An aspartate, acidic and able to accept hydrogen bonds, lies among the leucines of a largely helical site on our target, a ribbon-helix-helix domain-containing protein from Alphaproteobacteria. The binder is a nanobody, numbered sequentially along its chain. Every structure and binding outcome here is a computed prediction, with no affinity measurement behind it.

Target sequence: MGTSLKSHNVVVNGHRTSMRLEPEMWEALRDISLRENLSINQLCSLVNKVRDRSSLTSAVRVFALAYFRSVAANLDEPAPGHHSMTTPQPLDAALGLTRQQIVAERPQRPV

Starting nanobody: QVQLQESGGGLVQPGGSLRLSCAASGTASLRGSAGWYRQAPGKERELVASIYSSDVTLYAESVEGRFTISRDNVKNTLYLQMNSLKPEDTAMYYCRDMRRNSWGQGTQVTVSS

Folding the sequences together gives this model.
């Protein structure tokens, strides 16, 4: 299967750039955009501001994963009312994890 | 009871500056995700600037480079420094605690010659 990546221009901190992501990743960003009432440009700008050593596309993938993992963790809360008071908001959690760069380091190949 | 109180609005000439403040009390907190929104007559409320727990900030394109969001976590206070004000910045400005989705009462900013 050749690359299924789809290229879109985004505006990040006032500069146009191109990102190549899987269609499913663009869908995830759109879902986050609707949930948070932020544009995809705004989401990418936030991710860009918190990333350090990773590329923007790599950081965006971590961000989206962390976002939906936080949403899933919130669904596992034992009491509905505690969700809004004690549970981290998914956007904040995802930005925090992206800043920490918790994407697994590529393992060194054994000889 | 009001848990978010905005202040610092007023009438200013184009090119002028204002600094808005929002003080949180009770269970409200501006130490997490918080933001400033505005609503002009006949328009929908829009995000102006936001700040997140990581201290990363986000601005509407129309205010980028002119407005600065900041906060004092000790005082539980959110600020918006507004420079180079334009007539299109005229609106009621609202502070928001995004975690609790709670809003202040608003402070009017009017930019008019």

The aspartate is D92, and it receives hydrogen bonds from the binder's S33 in CDR1 and S53 in CDR2. Elsewhere in CDR2, Y52 lies against the target's L46, L91 and L95, V56 against L46, K49 and V50, and L58 against Q42 and L46. Binder residues S54 and T57 make backbone hydrogen bonds to the target's R99 and K49, respectively. In CDR3, the binder's own R99 meets the target's M85 and Q89.

Mutations always refer to the binder. Each design is built on the best design so far and compared with it.

Design 1 combines Y52K, T57I and R99S, and predicted binding is sharply reduced. No reliable complex emerges, so we can reason only from the old contacts. Lysine puts a charge where tyrosine lay among target leucines, a plausible cost, but the changes beside the target's K49 and M85 could also contribute.

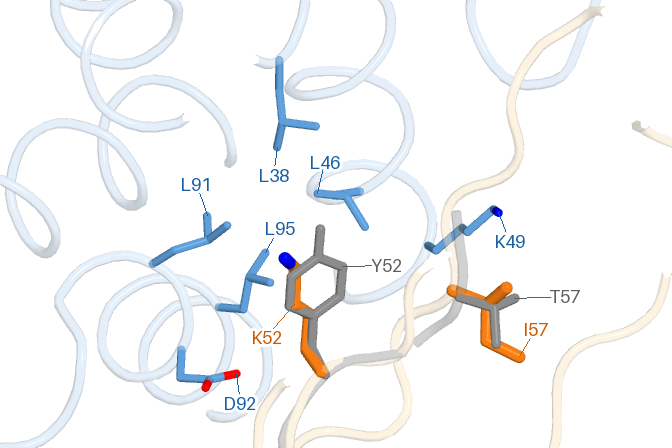
Y52K and T57I, laid onto the earlier pose near target L46, K49, L91 and L95, with old side chains gray, new ones orange and target residues blue. Here and below, any dashes link polar atoms that lie close in one sampled model; the text goes by what most predictions agree on, which may be fewer bonds.

Design 2 carries S53A and R100T, a pair predicted to be beneficial. Alanine gives up the serine's side-chain hydrogen bond to target D92 but keeps the backbone bond and the packing, so the hydroxyl appears dispensable. In CDR3, R100 only grazed target M85, and threonine makes no lasting contact. Either mutation could account for the gain, and both are carried forward.

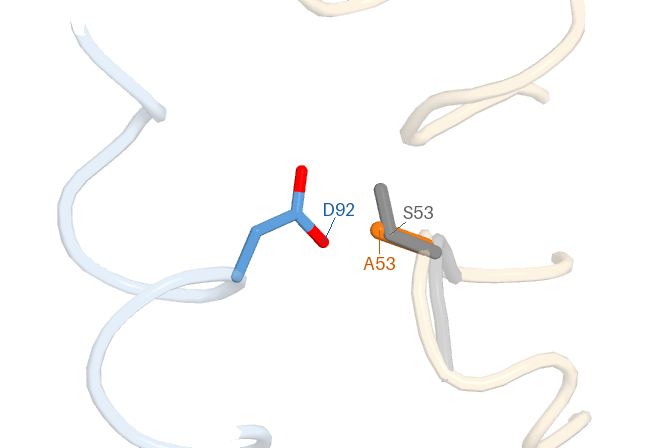
S53A beside target D92.

Design 3 introduces Y52H, S54A, V56A and R99A, and predicted binding is essentially unchanged. Histidine still meets target L46 and L95, though no longer L91. The backbone bond from position 54 to target R99 disappears, and the alanines only brush the surface. The thinner contacts do not explain why the design holds level, and it is not adopted.

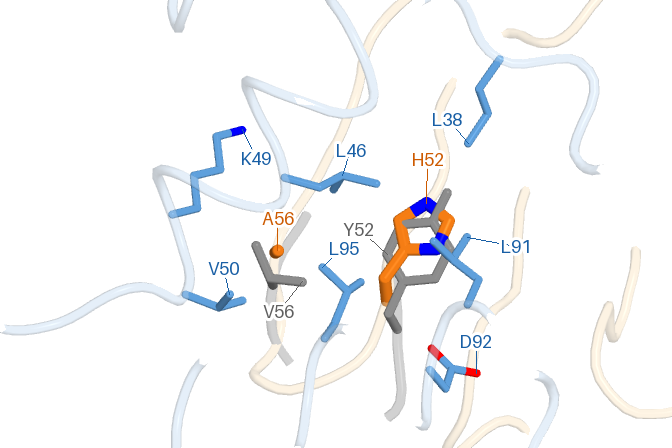
Y52H and V56A near target L46, K49, V50, L91 and L95.

In design 4, V56M and L58Y are predicted to diminish binding greatly. The nanobody has no dependable placement. Both original residues rest on the target helix bearing L46, and both replacements are larger, so crowding is a reasonable guess.

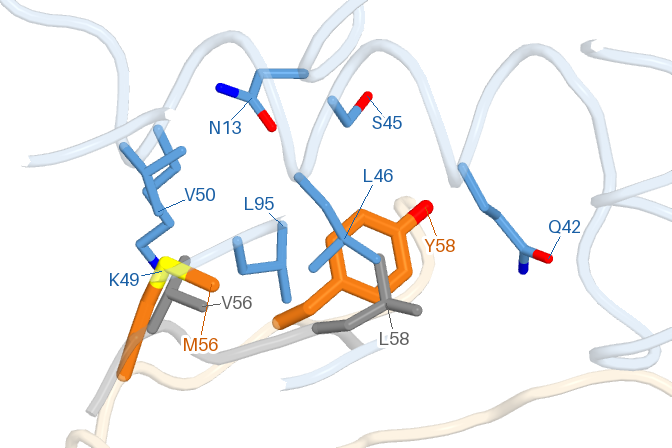
L58Y and V56M along target Q42, S45, L46, K49 and V50.

With S33Q, A53R and R99M, design 5 has reduced predicted binding. Q33 still hydrogen bonds to target D92 and also reaches Q89, while M99 lies against Q89 as arginine did. R53 keeps the backbone bond and packing at D92, but no salt bridge appears: placing a positive charge near an acid does not guarantee pairing. Since the contacts survive, they leave the decline unexplained.

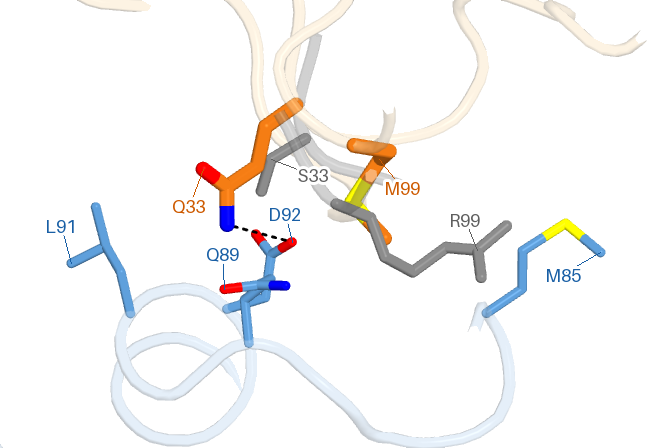
S33Q and R99M near target M85, Q89, L91 and D92.

Design 6 makes Y52F, T57I and R99I, which together are predicted to be strongly deleterious. The model cannot settle on a complex. Phenylalanine looks well suited to the target's leucines, but it lacks the tyrosine hydroxyl, and isoleucine removes another hydroxyl next to target K49. Lost polarity may matter, as may the branched side chain in CDR3.

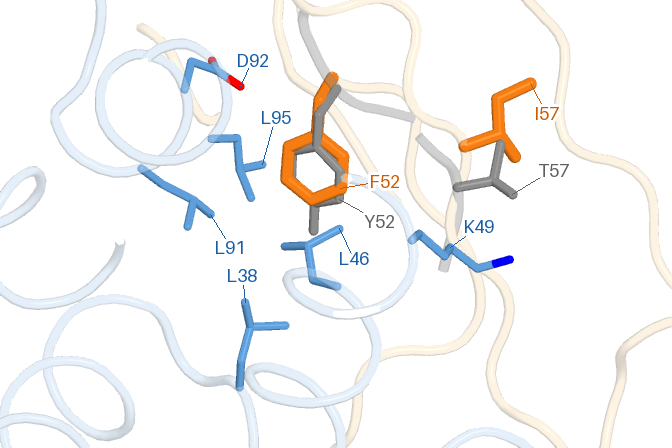
Y52F and T57I near target L46, K49, L91 and L95.

For design 7, the mutations are Y52S, S54T, T57V and R99M, and predicted binding falls steeply. No trustworthy pose remains. Serine is probably too short to cover the target leucines that Y52 reached. R99M was compatible with a defined complex in design 5, which casts more suspicion on the CDR2 changes.

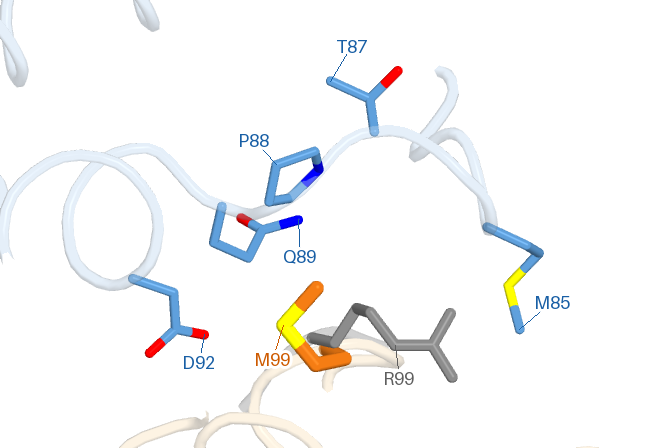
R99M, laid onto the earlier pose near target M85, T87 and Q89.

Design 8 brings together S33I, Y52F, R99N and T100S, and is predicted to diminish binding severely. Its position on the target is uncertain. Isoleucine cannot supply a side-chain hydrogen bond to target D92, and could leave that carboxylate against a greasy surface. With the ring at 52 and CDR3 also altered, this remains an inference.

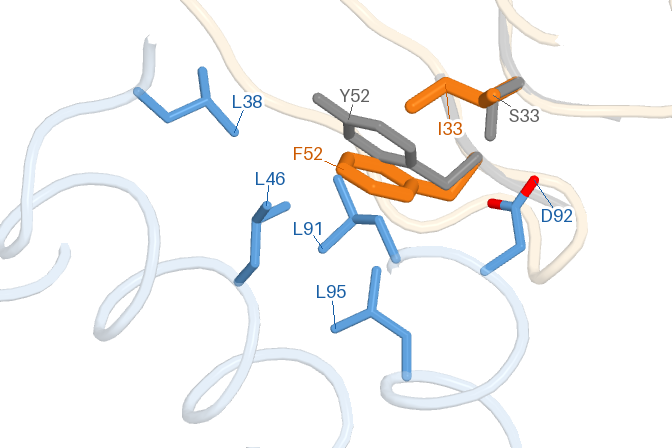
Y52F and S33I, laid onto the earlier pose near target L46, L91, D92 and L95.

Y52I and A53K make up design 9, where predicted binding is greatly reduced. There is no credible docked structure. Isoleucine is hydrophobic, but its branched shape may fit the target leucines less well than a flat ring. Lysine, like arginine earlier, adds length where a small residue sat close against target D92.

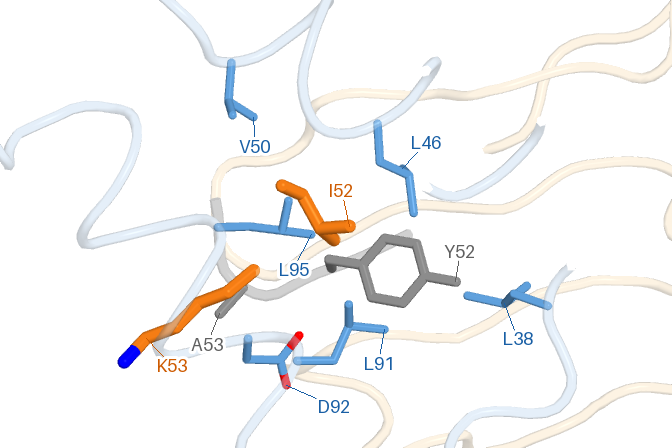
Y52I and A53K near target L46, L91, D92 and L95.

Design 10 contains Y52F, S54G, T57I and T100I, a set predicted to be highly deleterious. The complex is again unresolved. It shares Y52F and T57I with design 6, so we still cannot separate their effects. Glycine may also loosen the CDR2 backbone where it bonded to target R99.

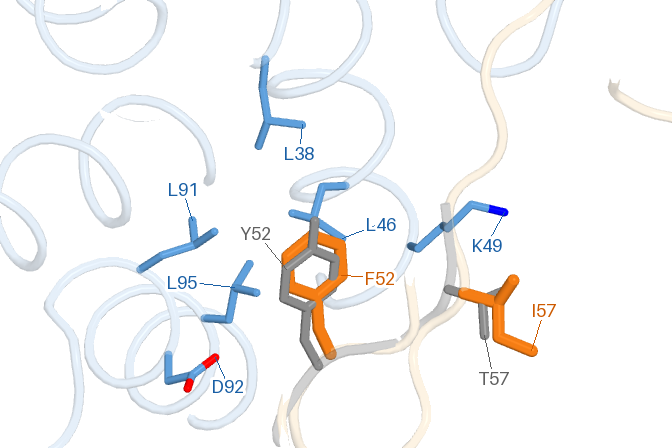
Y52F and T57I beside target L38, L46, K49 and L95.

In design 11, G32I, Y52F, V56I and R99P are predicted to diminish binding markedly. No convincing pose is found. Isoleucine adds nonpolar bulk where glycine skimmed target D92, V56I enlarges the residue against L46, and proline constrains CDR3. Every design containing Y52F has fared badly, although none tests it alone.

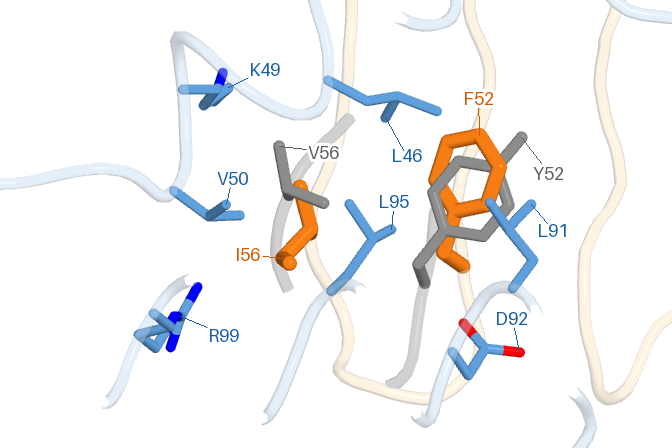
Y52F and V56I near target L46, K49, V50, L91 and L95.

Design 12 pairs Y52H with R99L, and predicted binding is much reduced. The model gives no clear arrangement of the chains. Histidine was tolerated in design 3, so its effect seems to depend on context. Leucine may suit the polar surface around target Q89 poorly, or H52 may need the alanines that accompanied it in CDR2.

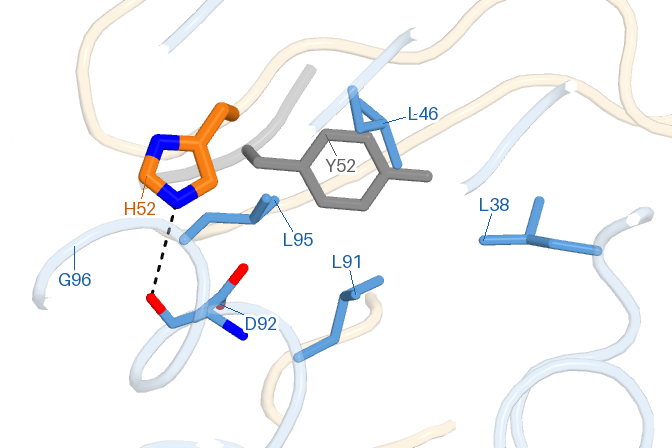
Y52H among target L38, L46, L91 and L95.

Design 13 combines Y52H, S54L, V56A and R99A, and predicted binding is improved. H52 rests on target L46, while A56 and A99 touch the target only lightly. L54 replaces serine's backbone bond with packing against the target's V50 and R99.

This sequence differs from design 3 only at position 54, so we can credit leucine over alanine in this background. Its longer side chain probably covers the target valine and the hydrocarbon part of the arginine, which alanine scarcely reaches. All four mutations are carried forward.

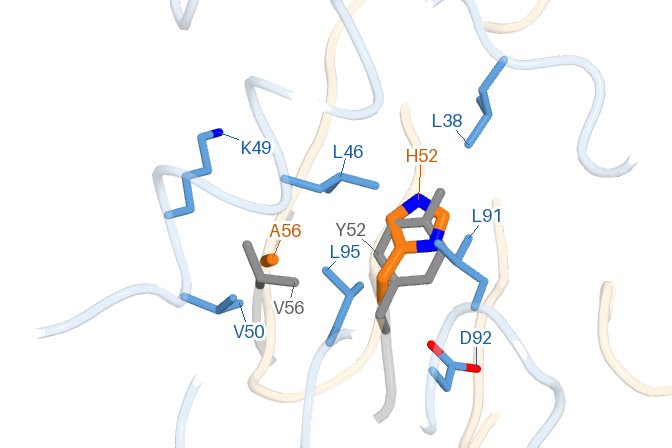
Y52H and V56A beside target L46, K49, V50 and L95.

Design 14 substitutes L54S, A56S and A99S, and the effect is predicted to be strongly deleterious. The binder no longer docks reliably. Serine at 54 served in earlier designs, but alongside Y52 and V56. With those residues now smaller, removing leucine and adding hydroxyls may leave too little nonpolar surface for the target's L46 and V50.

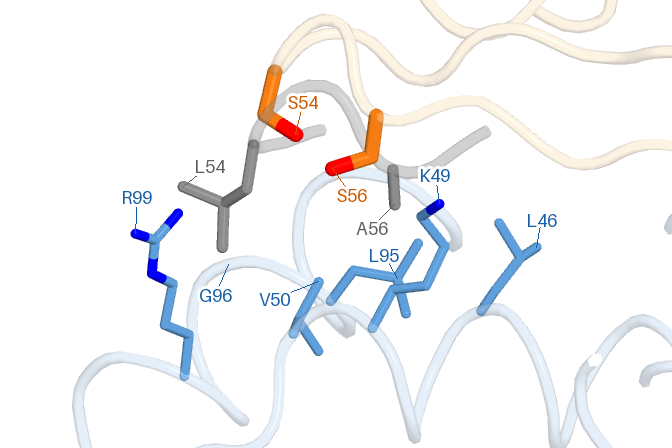
L54S and A56S near target L46, K49, V50 and R99.

Design 15 introduces S29T, G32E and M98K, which are predicted to boost binding. In CDR3, M98 had no persistent contact, whereas K98 forms a salt bridge with target E36 and lies against Q89. Its neighbor A99 gains a backbone-to-backbone hydrogen bond with target T87 and closer contact with Q89. In CDR1, E32 packs against target Q89 and D92, despite bringing like charges together, and position 29 stays clear of the target.

The salt bridge is an attractive explanation, but no design isolates it, and E32 may be either helpful or merely tolerated. All three mutations are retained.

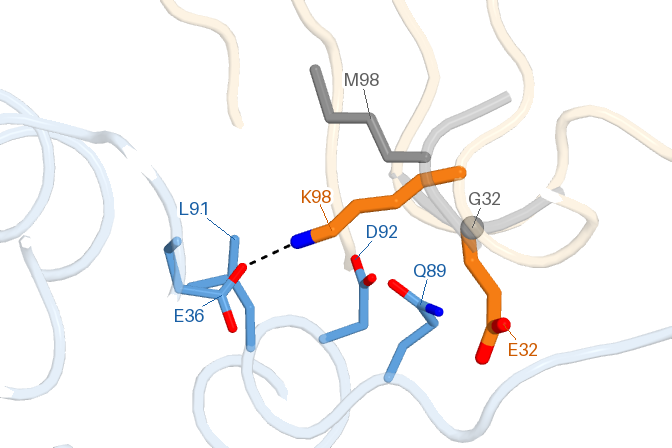
G32E and M98K near target E36, Q89, L91 and D92.

Design 16 makes T57E, K98H and A99S, and predicted binding is heavily reduced. T57 had bonded to target K49 through both backbone and side chain, while glutamate hardly touches that lysine despite its opposite charge. Histidine, shorter than lysine and mostly uncharged, loses the E36 salt bridge. S99 still meets target Q89 but lacks the backbone bond to T87, and the binder's E32 loses its contact with Q89. The loss probably reflects weakening in several loops at once.

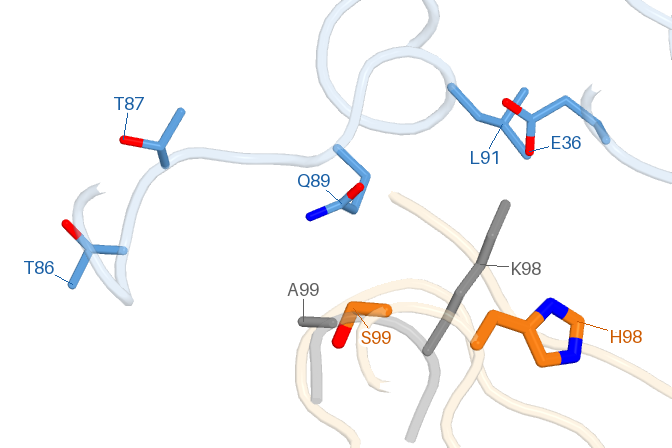
A99S and K98H near target E36, T86, T87 and Q89.

The best design overall is design 15, which carries S29T, G32E, Y52H, S53A, S54L, V56A, M98K, R99A and R100T. Its predicted binding is greatly improved over the start, and its interface is modelled with confidence.

Final nanobody: QVQLQESGGGLVQPGGSLRLSCAASGTATLRESAGWYRQAPGKERELVASIHALDATLYAESVEGRFTISRDNVKNTLYLQMNSLKPEDTAMYYCRDKATNSWGQGTQVTVSS

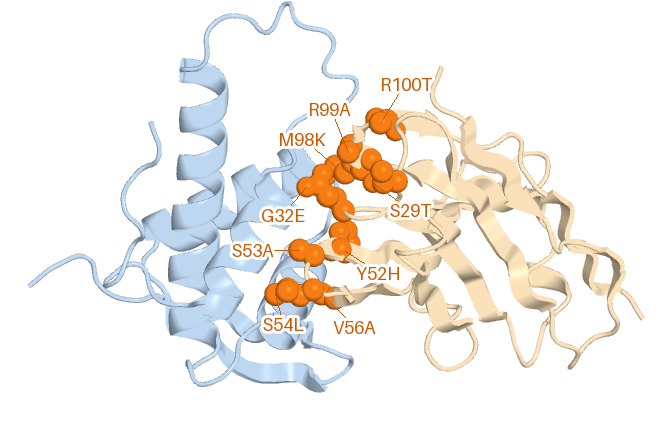
The final complex, with the target pale blue, the binder pale orange and side chains that differ from the start as orange spheres.

What does this target want from a binder? Around its D92, the predictions favor small residues: serine at binder position 33 to hydrogen bond, and alanine at 53 to pack closely and bond through its backbone. Over the target's L46 and L91, they favor a ring with a polar group at 52, either tyrosine or, in suitable company, histidine. Leucine at 54, covering target V50 and R99, has the most direct support. The rest of CDR2 fares best with a small nonpolar residue at 56, threonine at 57 bonding to target K49, and leucine at 58 against L38, Q42 and L46.

In CDR3, the predictions favor lysine at 98 to reach target E36 and alanine at 99, whose backbone pairs with T87. The binder's T27, E32 and T100 complete the interface at target M85, Q89 and T86, respectively.

The cautions come from combined mutations and are less certain. The predictions disfavor phenylalanine or nonaromatic residues at 52, long basic residues at 53, added bulk at 33, 56 and 58, serine at 99, and replacing T57. They also advise against choosing a side chain by charge alone, since an opposite charge that does not reach its partner may offer little.